# Side-chain substitutions in an antibody against a DUF2442 protein

The target is a bacterial DUF2442 domain-containing protein: MSSHAVTKENLAASVVPPIQTGGVCWDVMAVEALDGYRLRVRFADGLEGEVEMAEFVHAPNAGVFAALADPEIFAQAHVELGAVTWPGELDLAPDAMHDEIEKNGVWKL

The starting antibody Fv, with each chain numbered sequentially: VH: EVTLKESGPALVKPTQTLTLTCTFSGFSLSTGSYRVGWIRQPPGKALEWLANISNQDRKVYNPSLKNRLTISKDTSKNQVVLTMTNMDPVDTATYYCARRGEEDNWVWGQGTMVTVSS VL: DIQMTQSPSSLSASVGDRVTITCLASEDVTNFLAWYQQKPGKAPKLLIYAADNLESGVPSRFSGSGSGTDYTLTISSLQPEDFATYYCQQGFQFTMTFGGGTKVEIK

Structure prediction before any mutation:
């Protein structure tokens, strides 16, 4: 029974997000791909939350995001220019992500 | 208060390159999180998104037009610039810039009318 | 290509009526749907973002709802100043797509 512990270079090893006063700052500073097509994200203003993508990437209407159903591609989530990005020019809008996580604590796609 | 003003030629001939400039007041492009977009509207028709640029210089384009569009920032002039090549009469429209920032949700400029004709 | 289909394309209603405008996306836009109001000769003005968040300064008679591919803008009691064209717009990625618009006219 092999476990492949993909090393969680977890949020504890990431840059601690600065606490921002006086405004929203939606630049994504850190992202971690979790099991089950989930992301953990941290924004420059200190907001943190999760993005749940399992239902979305497997839906017949996922569009260009259907490629993320491959867990090896999903695991390549990274920050590029303040946004969560995957190979192939796939991204999630950081302002939209911040809005949902600020409101609900989680973004369920 | 953040305001945006579009500027550029009112008349462009077919095949020429259009250059539009969005100038910001009440906000500096050198600071903070923001998204700036360009949107056009042919007379009597729906809004059509063209391109976005972020504070981190992330750029995306409408796929049907991306080979004709370039978006950029000039932070020293507090401007965002859009270029569109090979203009055609069907490109006649009002062109808007719009911004979402840390303090404000989407704010639009007044728009600038561009007519493409011989 | 994400397409946003608004319905109806136009409507007529009386002051005080409840008005409902729908937006149907060809792909799941995961609640990243905004509603804008545009009056003749003016730039669009944001009303609702992220499906159901009312923009600051927008009257509470405006509300948004929906999920997945189906979204609704509701005006609970139409006022004379609500004569305008309304657009939905998806912002799920860093890109945007607008619906075809719904023109609201007062009888």

All structures and outcomes here are predictions from a structural model, plausible but unverified by measurement.

## Round 1: light F92L + F94T

Light F92 lies against target F56, F65, L92, W107 and L109, with a backbone hydrogen bond to target A93. Light F94 offers only a backbone bond to target D91.

With F92L + F94T, the binder is predicted to bind far more tightly, and it replaces the starting design as the reference. Light L92 keeps every partner except target L109, while light T94 adds packing and a side-chain hydrogen bond to target D91. A small hydroxyl group probably suits that carboxylate, though either substitution may contribute.

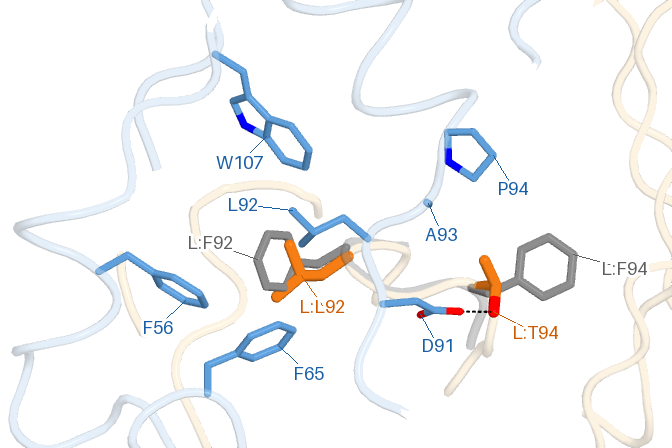
Light F92L + F94T, with old side chains in gray, new ones in orange, and target residues including F56, F65 and D91 in blue. In every panel, a dashed line is a polar contact in that particular model; the text goes by what most predictions agree on, which may be fewer bonds.

## Round 2: heavy E102L + light T94I

Heavy E102 touches target V24, and light T94 hydrogen-bonds to target D91.

The variant's modelled interaction loses strength against the reference, which stays in place. Heavy L102 shifts to target C25. Light I94 contacts target D91, A93 and P94 but makes no hydrogen bonds, suggesting that extra packing cannot replace threonine's hydroxyl.

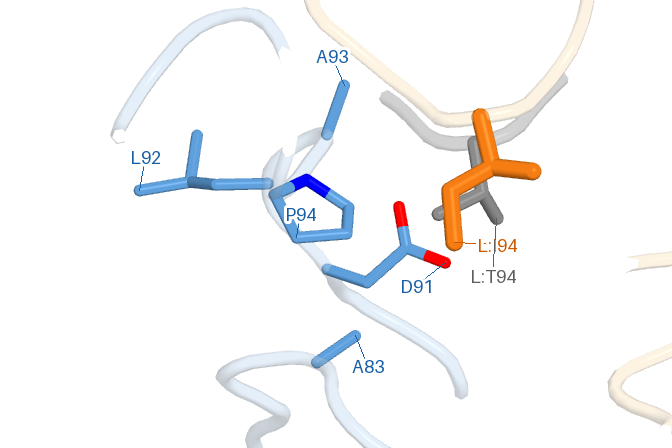
Light T94I beside target D91, A93 and P94.

## Round 3: light Q93L + T94F

Light Q93 rests on target F65, next to the bonds between light T94 and target D91.

Against the reference, Q93L + T94F is predicted to be far weaker and is dropped. Light L93 still meets target F65, but light F94 gives up target D91 for P94. Losing the aspartate again seems the likeliest cause.

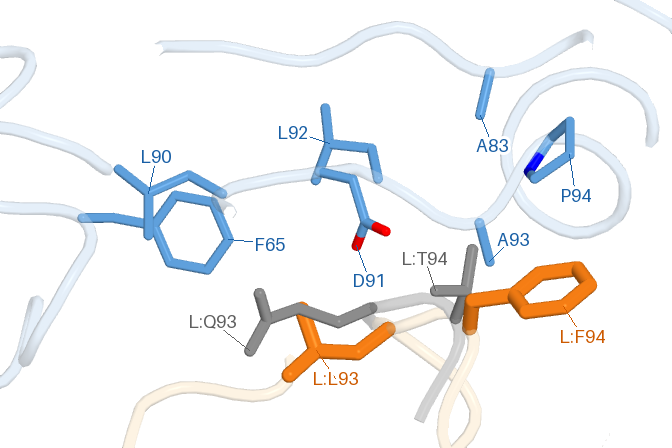
Light Q93L + T94F near target F65, D91 and P94.

## Round 4: heavy Q56N + R58N

Heavy Q56 hydrogen-bonds to target D27 and lies against it and L81. Heavy R58 forms a salt bridge with target D91, bonds to target T85 and the E80 backbone, and touches target L81 and A83.

With Q56N + R58N, the binder is expected to bind less tightly, so the reference stands. Both asparagines bond to target D27, but heavy N55 stops doing so and the salt bridge disappears. Shortening either side chain could be responsible.

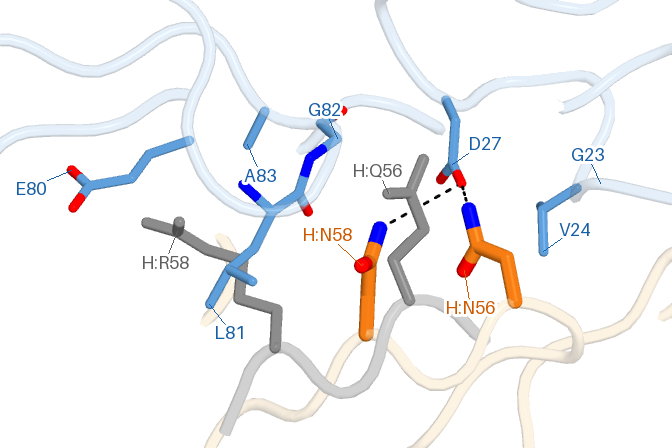
Heavy Q56N + R58N around target D27, E80 and L81.

## Round 5: heavy Q56N

Heavy Q56, which contacts target D27 and L81, now changes alone.

The computed interaction loses strength against the reference, so glutamine stays. Heavy N56 bonds to target D27 and the L81 backbone but no longer packs against D27, so glutamine's extra methylene may provide a better fit. This substitution alone could explain round 4.

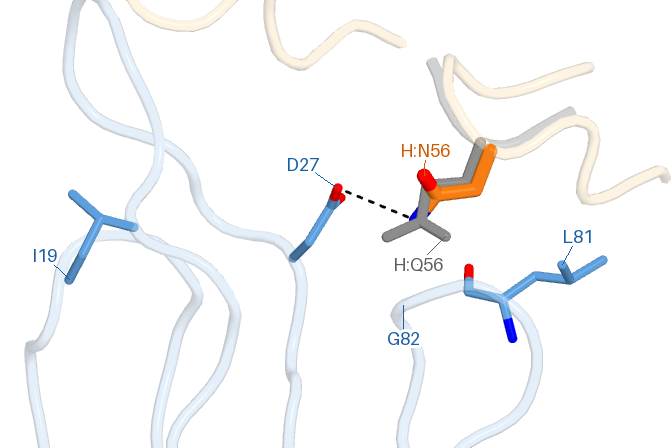
Heavy Q56N with target D27 and L81.

## Round 6: heavy S33A + light D28T

Heavy S33 touches target C25 and W26 and bonds to the W26 backbone. Light D28 touches target F56 and pairs backbone to backbone with target N61.

S33A + D28T is predicted to be roughly equivalent to the reference and is not adopted. Heavy A33 loses only the hydrogen bond, which seems dispensable. Light T28 keeps the same contacts, as backbone bonds often tolerate a new side chain.

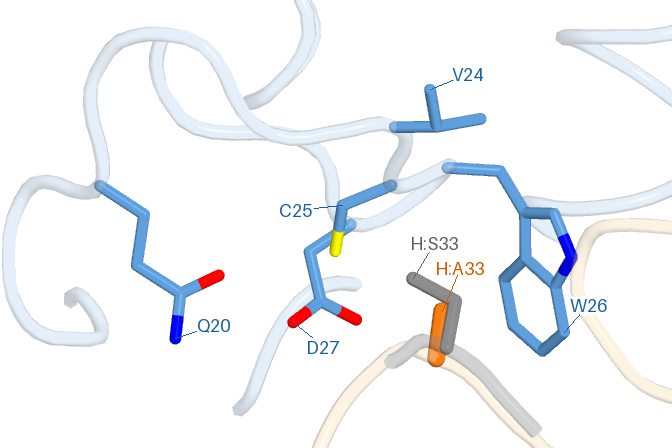
Heavy S33A next to target C25 and W26.

## Round 7: heavy S54T + G101N

Heavy S54 only grazes target L81, as heavy G101 does target W26.

With S54T + G101N, the binder is predicted to bind less tightly, and the pair is discarded. Neither new residue gains a steady contact, while heavy S33 and E102 lose contacts along target V24 to W26. The added bulk may displace neighboring loops.

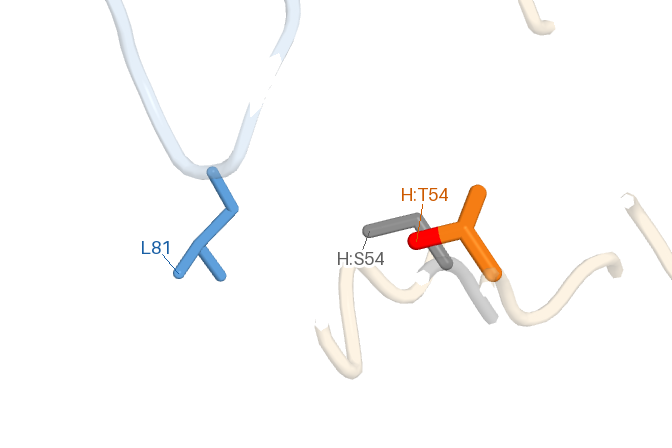
Heavy S54T and target L81.

## Round 8: heavy Y34F

Heavy Y34 makes only glancing contact with target W26.

The modelled interaction keeps about the strength of the reference, which is retained. Heavy F34 is just as peripheral, and heavy R35 replaces heavy R100 against target W26. The tyrosine hydroxyl appears to matter little.

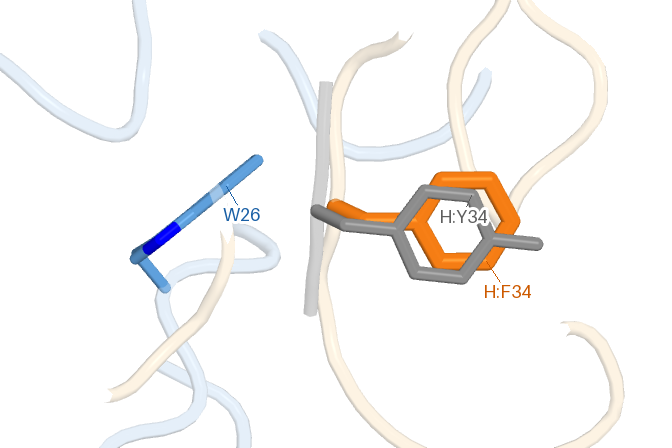
Heavy Y34F near target W26.

## Round 9: heavy S30R + R58K

Heavy S30 has no lasting target contact, whereas heavy R58 reaches target E80, L81, A83, T85 and D91.

Predicted binding is about equivalent to the reference, and neither substitution is kept. Heavy R30 finds no partner. Heavy K58 preserves the salt bridge to target D91 and packing against L81 and A83, so arginine's additional hydrogen bonds may be worth little.

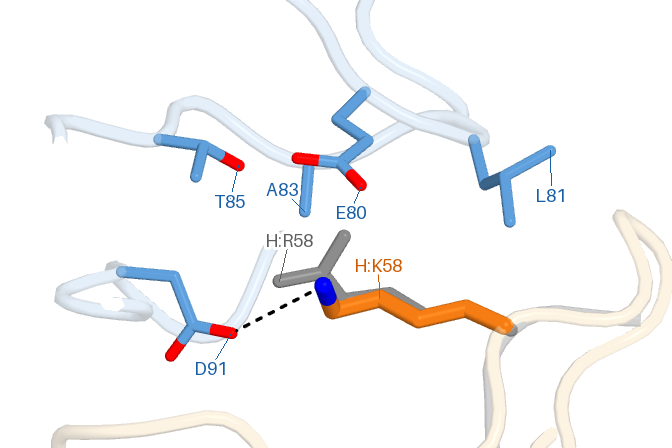
Heavy R58K among target L81, A83 and D91.

## Round 10: heavy G32S + light T30A

The backbone of heavy G32 bonds to target Q20, and light T30 sits against target F56 and L109.

With G32S + T30A, the binder is predicted to bind more tightly and becomes the reference. Heavy S32 merely brushes target Q20 and V24, and light A30 retains only target F56. These reduced contacts do not explain the gain.

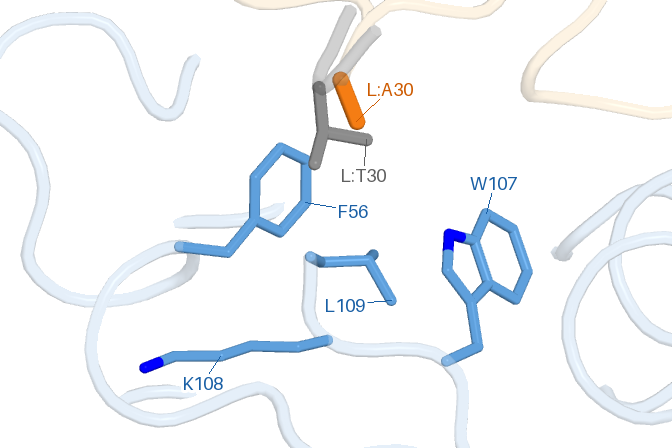
Light T30A beside target F56 and L109.

## Round 11: light Q93M

Light Q93 lies against the ring of target F65.

The Q93M variant's computed interaction gains strength over the reference, and methionine is carried forward. Light M93 keeps target F65 and also reaches L90. A flexible, nonpolar side chain probably suits this hydrophobic patch better than an amide. Leucine in round 3 is no clean comparison, since it came with light T94F.

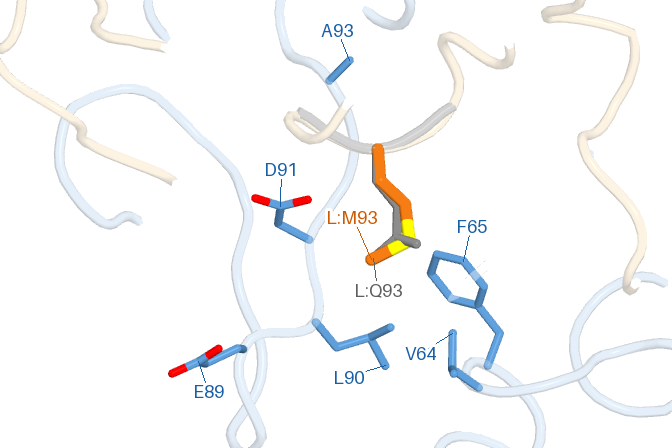
Light Q93M with target F65 and L90.

## Round 12: light M93K + T94P

Light M93 contacts target F65 and L90, while light T94 bonds to target D91 through backbone and side chain.

Against the reference, M93K + T94P is predicted to be far weaker and is rejected. No reliable binding arrangement emerges, so the new contacts are unknown. Plausibly, lysine's charge is unwelcome on the hydrophobic patch, and proline, lacking both a backbone NH and a hydroxyl, cannot bond to the aspartate.

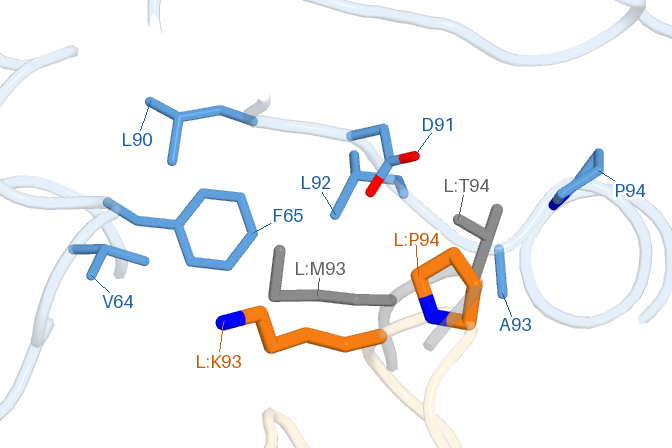
Light M93K + T94P, shown with target F65, L90 and D91.

## Round 13: heavy R58N + light F32M

In the reference, heavy R58 forms salt bridges with target E80 and D91 and contacts target L81, A83 and T85. Light F32 touches target A96, E100 and W107.

With R58N + F32M, the binder is expected to bind more tightly, making it the new reference. Light M32 keeps the same partners. Heavy N58 touches target L81 and bonds to target D27, which gains a salt bridge with heavy R35 and loses its bond to heavy N55. This rearrangement may help when heavy Q56 is intact, unlike in round 4, but methionine could equally supply the gain.

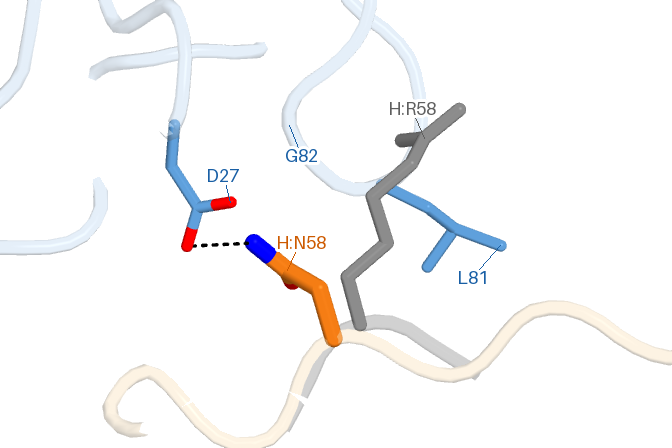
Heavy R58N near target D27 and L81, with the old binder laid onto the new pose.

## Round 14: heavy R100S + E102D

Heavy R100 leans on target W26 and forms salt bridges with target D95 and D99. Heavy E102 touches target G23 and V24.

The modelled interaction loses strength against the reference, and the pair is set aside. Heavy S100 hardly reaches target W26, and heavy D102 moves to target C25. Removing the positive charge facing the aspartates is the probable cost.

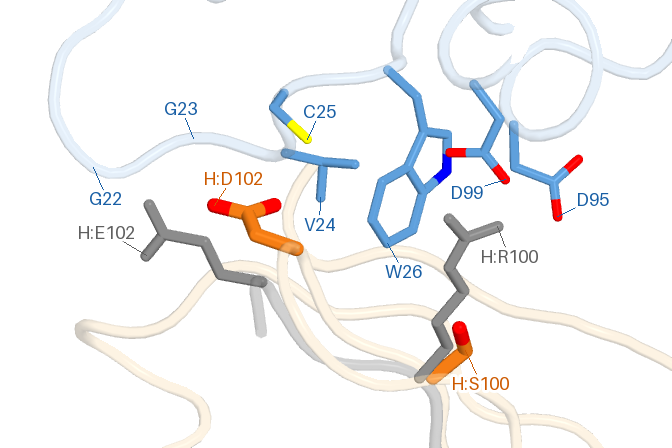
Heavy R100S + E102D with target V24, C25, W26, D95 and D99.

## Round 15: heavy K59W + light M93W

Heavy K59 skims target L81, and light M93 rests on target F65.

K59W + M93W is predicted to be about equivalent to the reference, which remains unchanged. Heavy W59 settles against target L81 and light W93 adds target V64, but light L92 loses target F65 and heavy S33 loses target V24. The gains and losses may cancel.

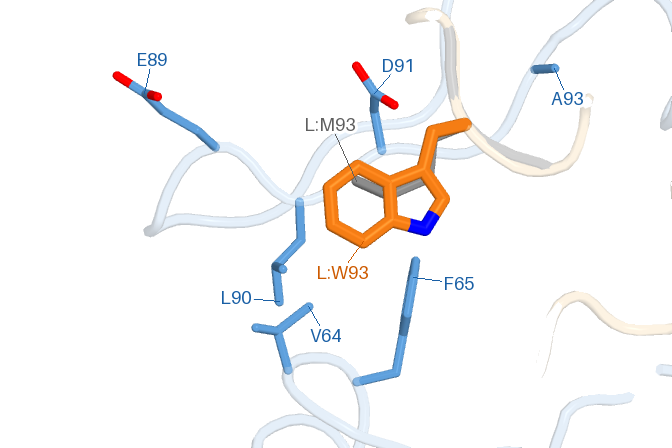
Light M93W beside target V64 and F65.

## The resulting design

The best design comes from round 13 and is predicted to bind far more tightly than the start, with a confidently modelled interface. It carries heavy G32S + R58N and light T30A + F32M + F92L + Q93M + F94T.

Its sequence is: VH: EVTLKESGPALVKPTQTLTLTCTFSGFSLSTSSYRVGWIRQPPGKALEWLANISNQDNKVYNPSLKNRLTISKDTSKNQVVLTMTNMDPVDTATYYCARRGEEDNWVWGQGTMVTVSS VL: DIQMTQSPSSLSASVGDRVTITCLASEDVANMLAWYQQKPGKAPKLLIYAADNLESGVPSRFSGSGSGTDYTLTISSLQPEDFATYYCQQGLMTTMTFGGGTKVEIK

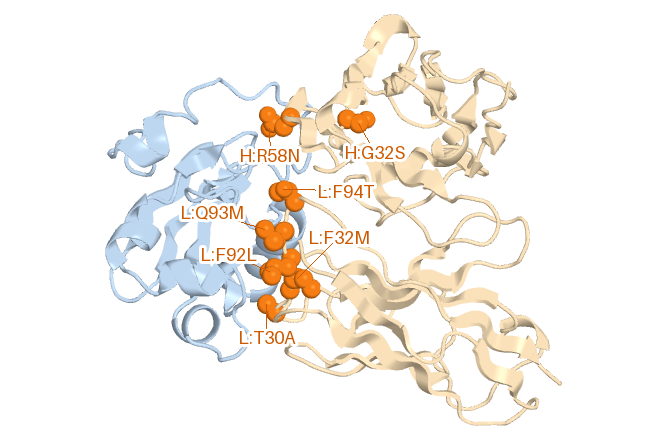
The final complex, with the target pale blue, the binder pale orange and side chains that differ from the start as orange spheres.

## What this target wants from a binder

On the light chain, the predictions favor moderately sized nonpolar side chains against target F56, F65, L92 and W107. Methionine at light 93 helps on its own, whereas light L92, M32 and A30 are supported only as members of pairs. Light 94 favors threonine, which bonds to target D91, and every variant that replaces it fares worse.

On the heavy chain, the predictions favor positive charge and hydrogen-bond donors facing the target's aspartates. Heavy R35 and R100 together cover target D27, D95 and D99, while heavy S54, Q56 and N58 gather around target D27.

The predictions argue against shortening heavy Q56. Less directly, through paired substitutions, they discourage removing heavy R100, enlarging heavy 54 and 101 together, placing lysine at light 93, or putting isoleucine, phenylalanine or proline at light 94. Tryptophans at heavy 59 and light 93 add bulk without improving predicted binding.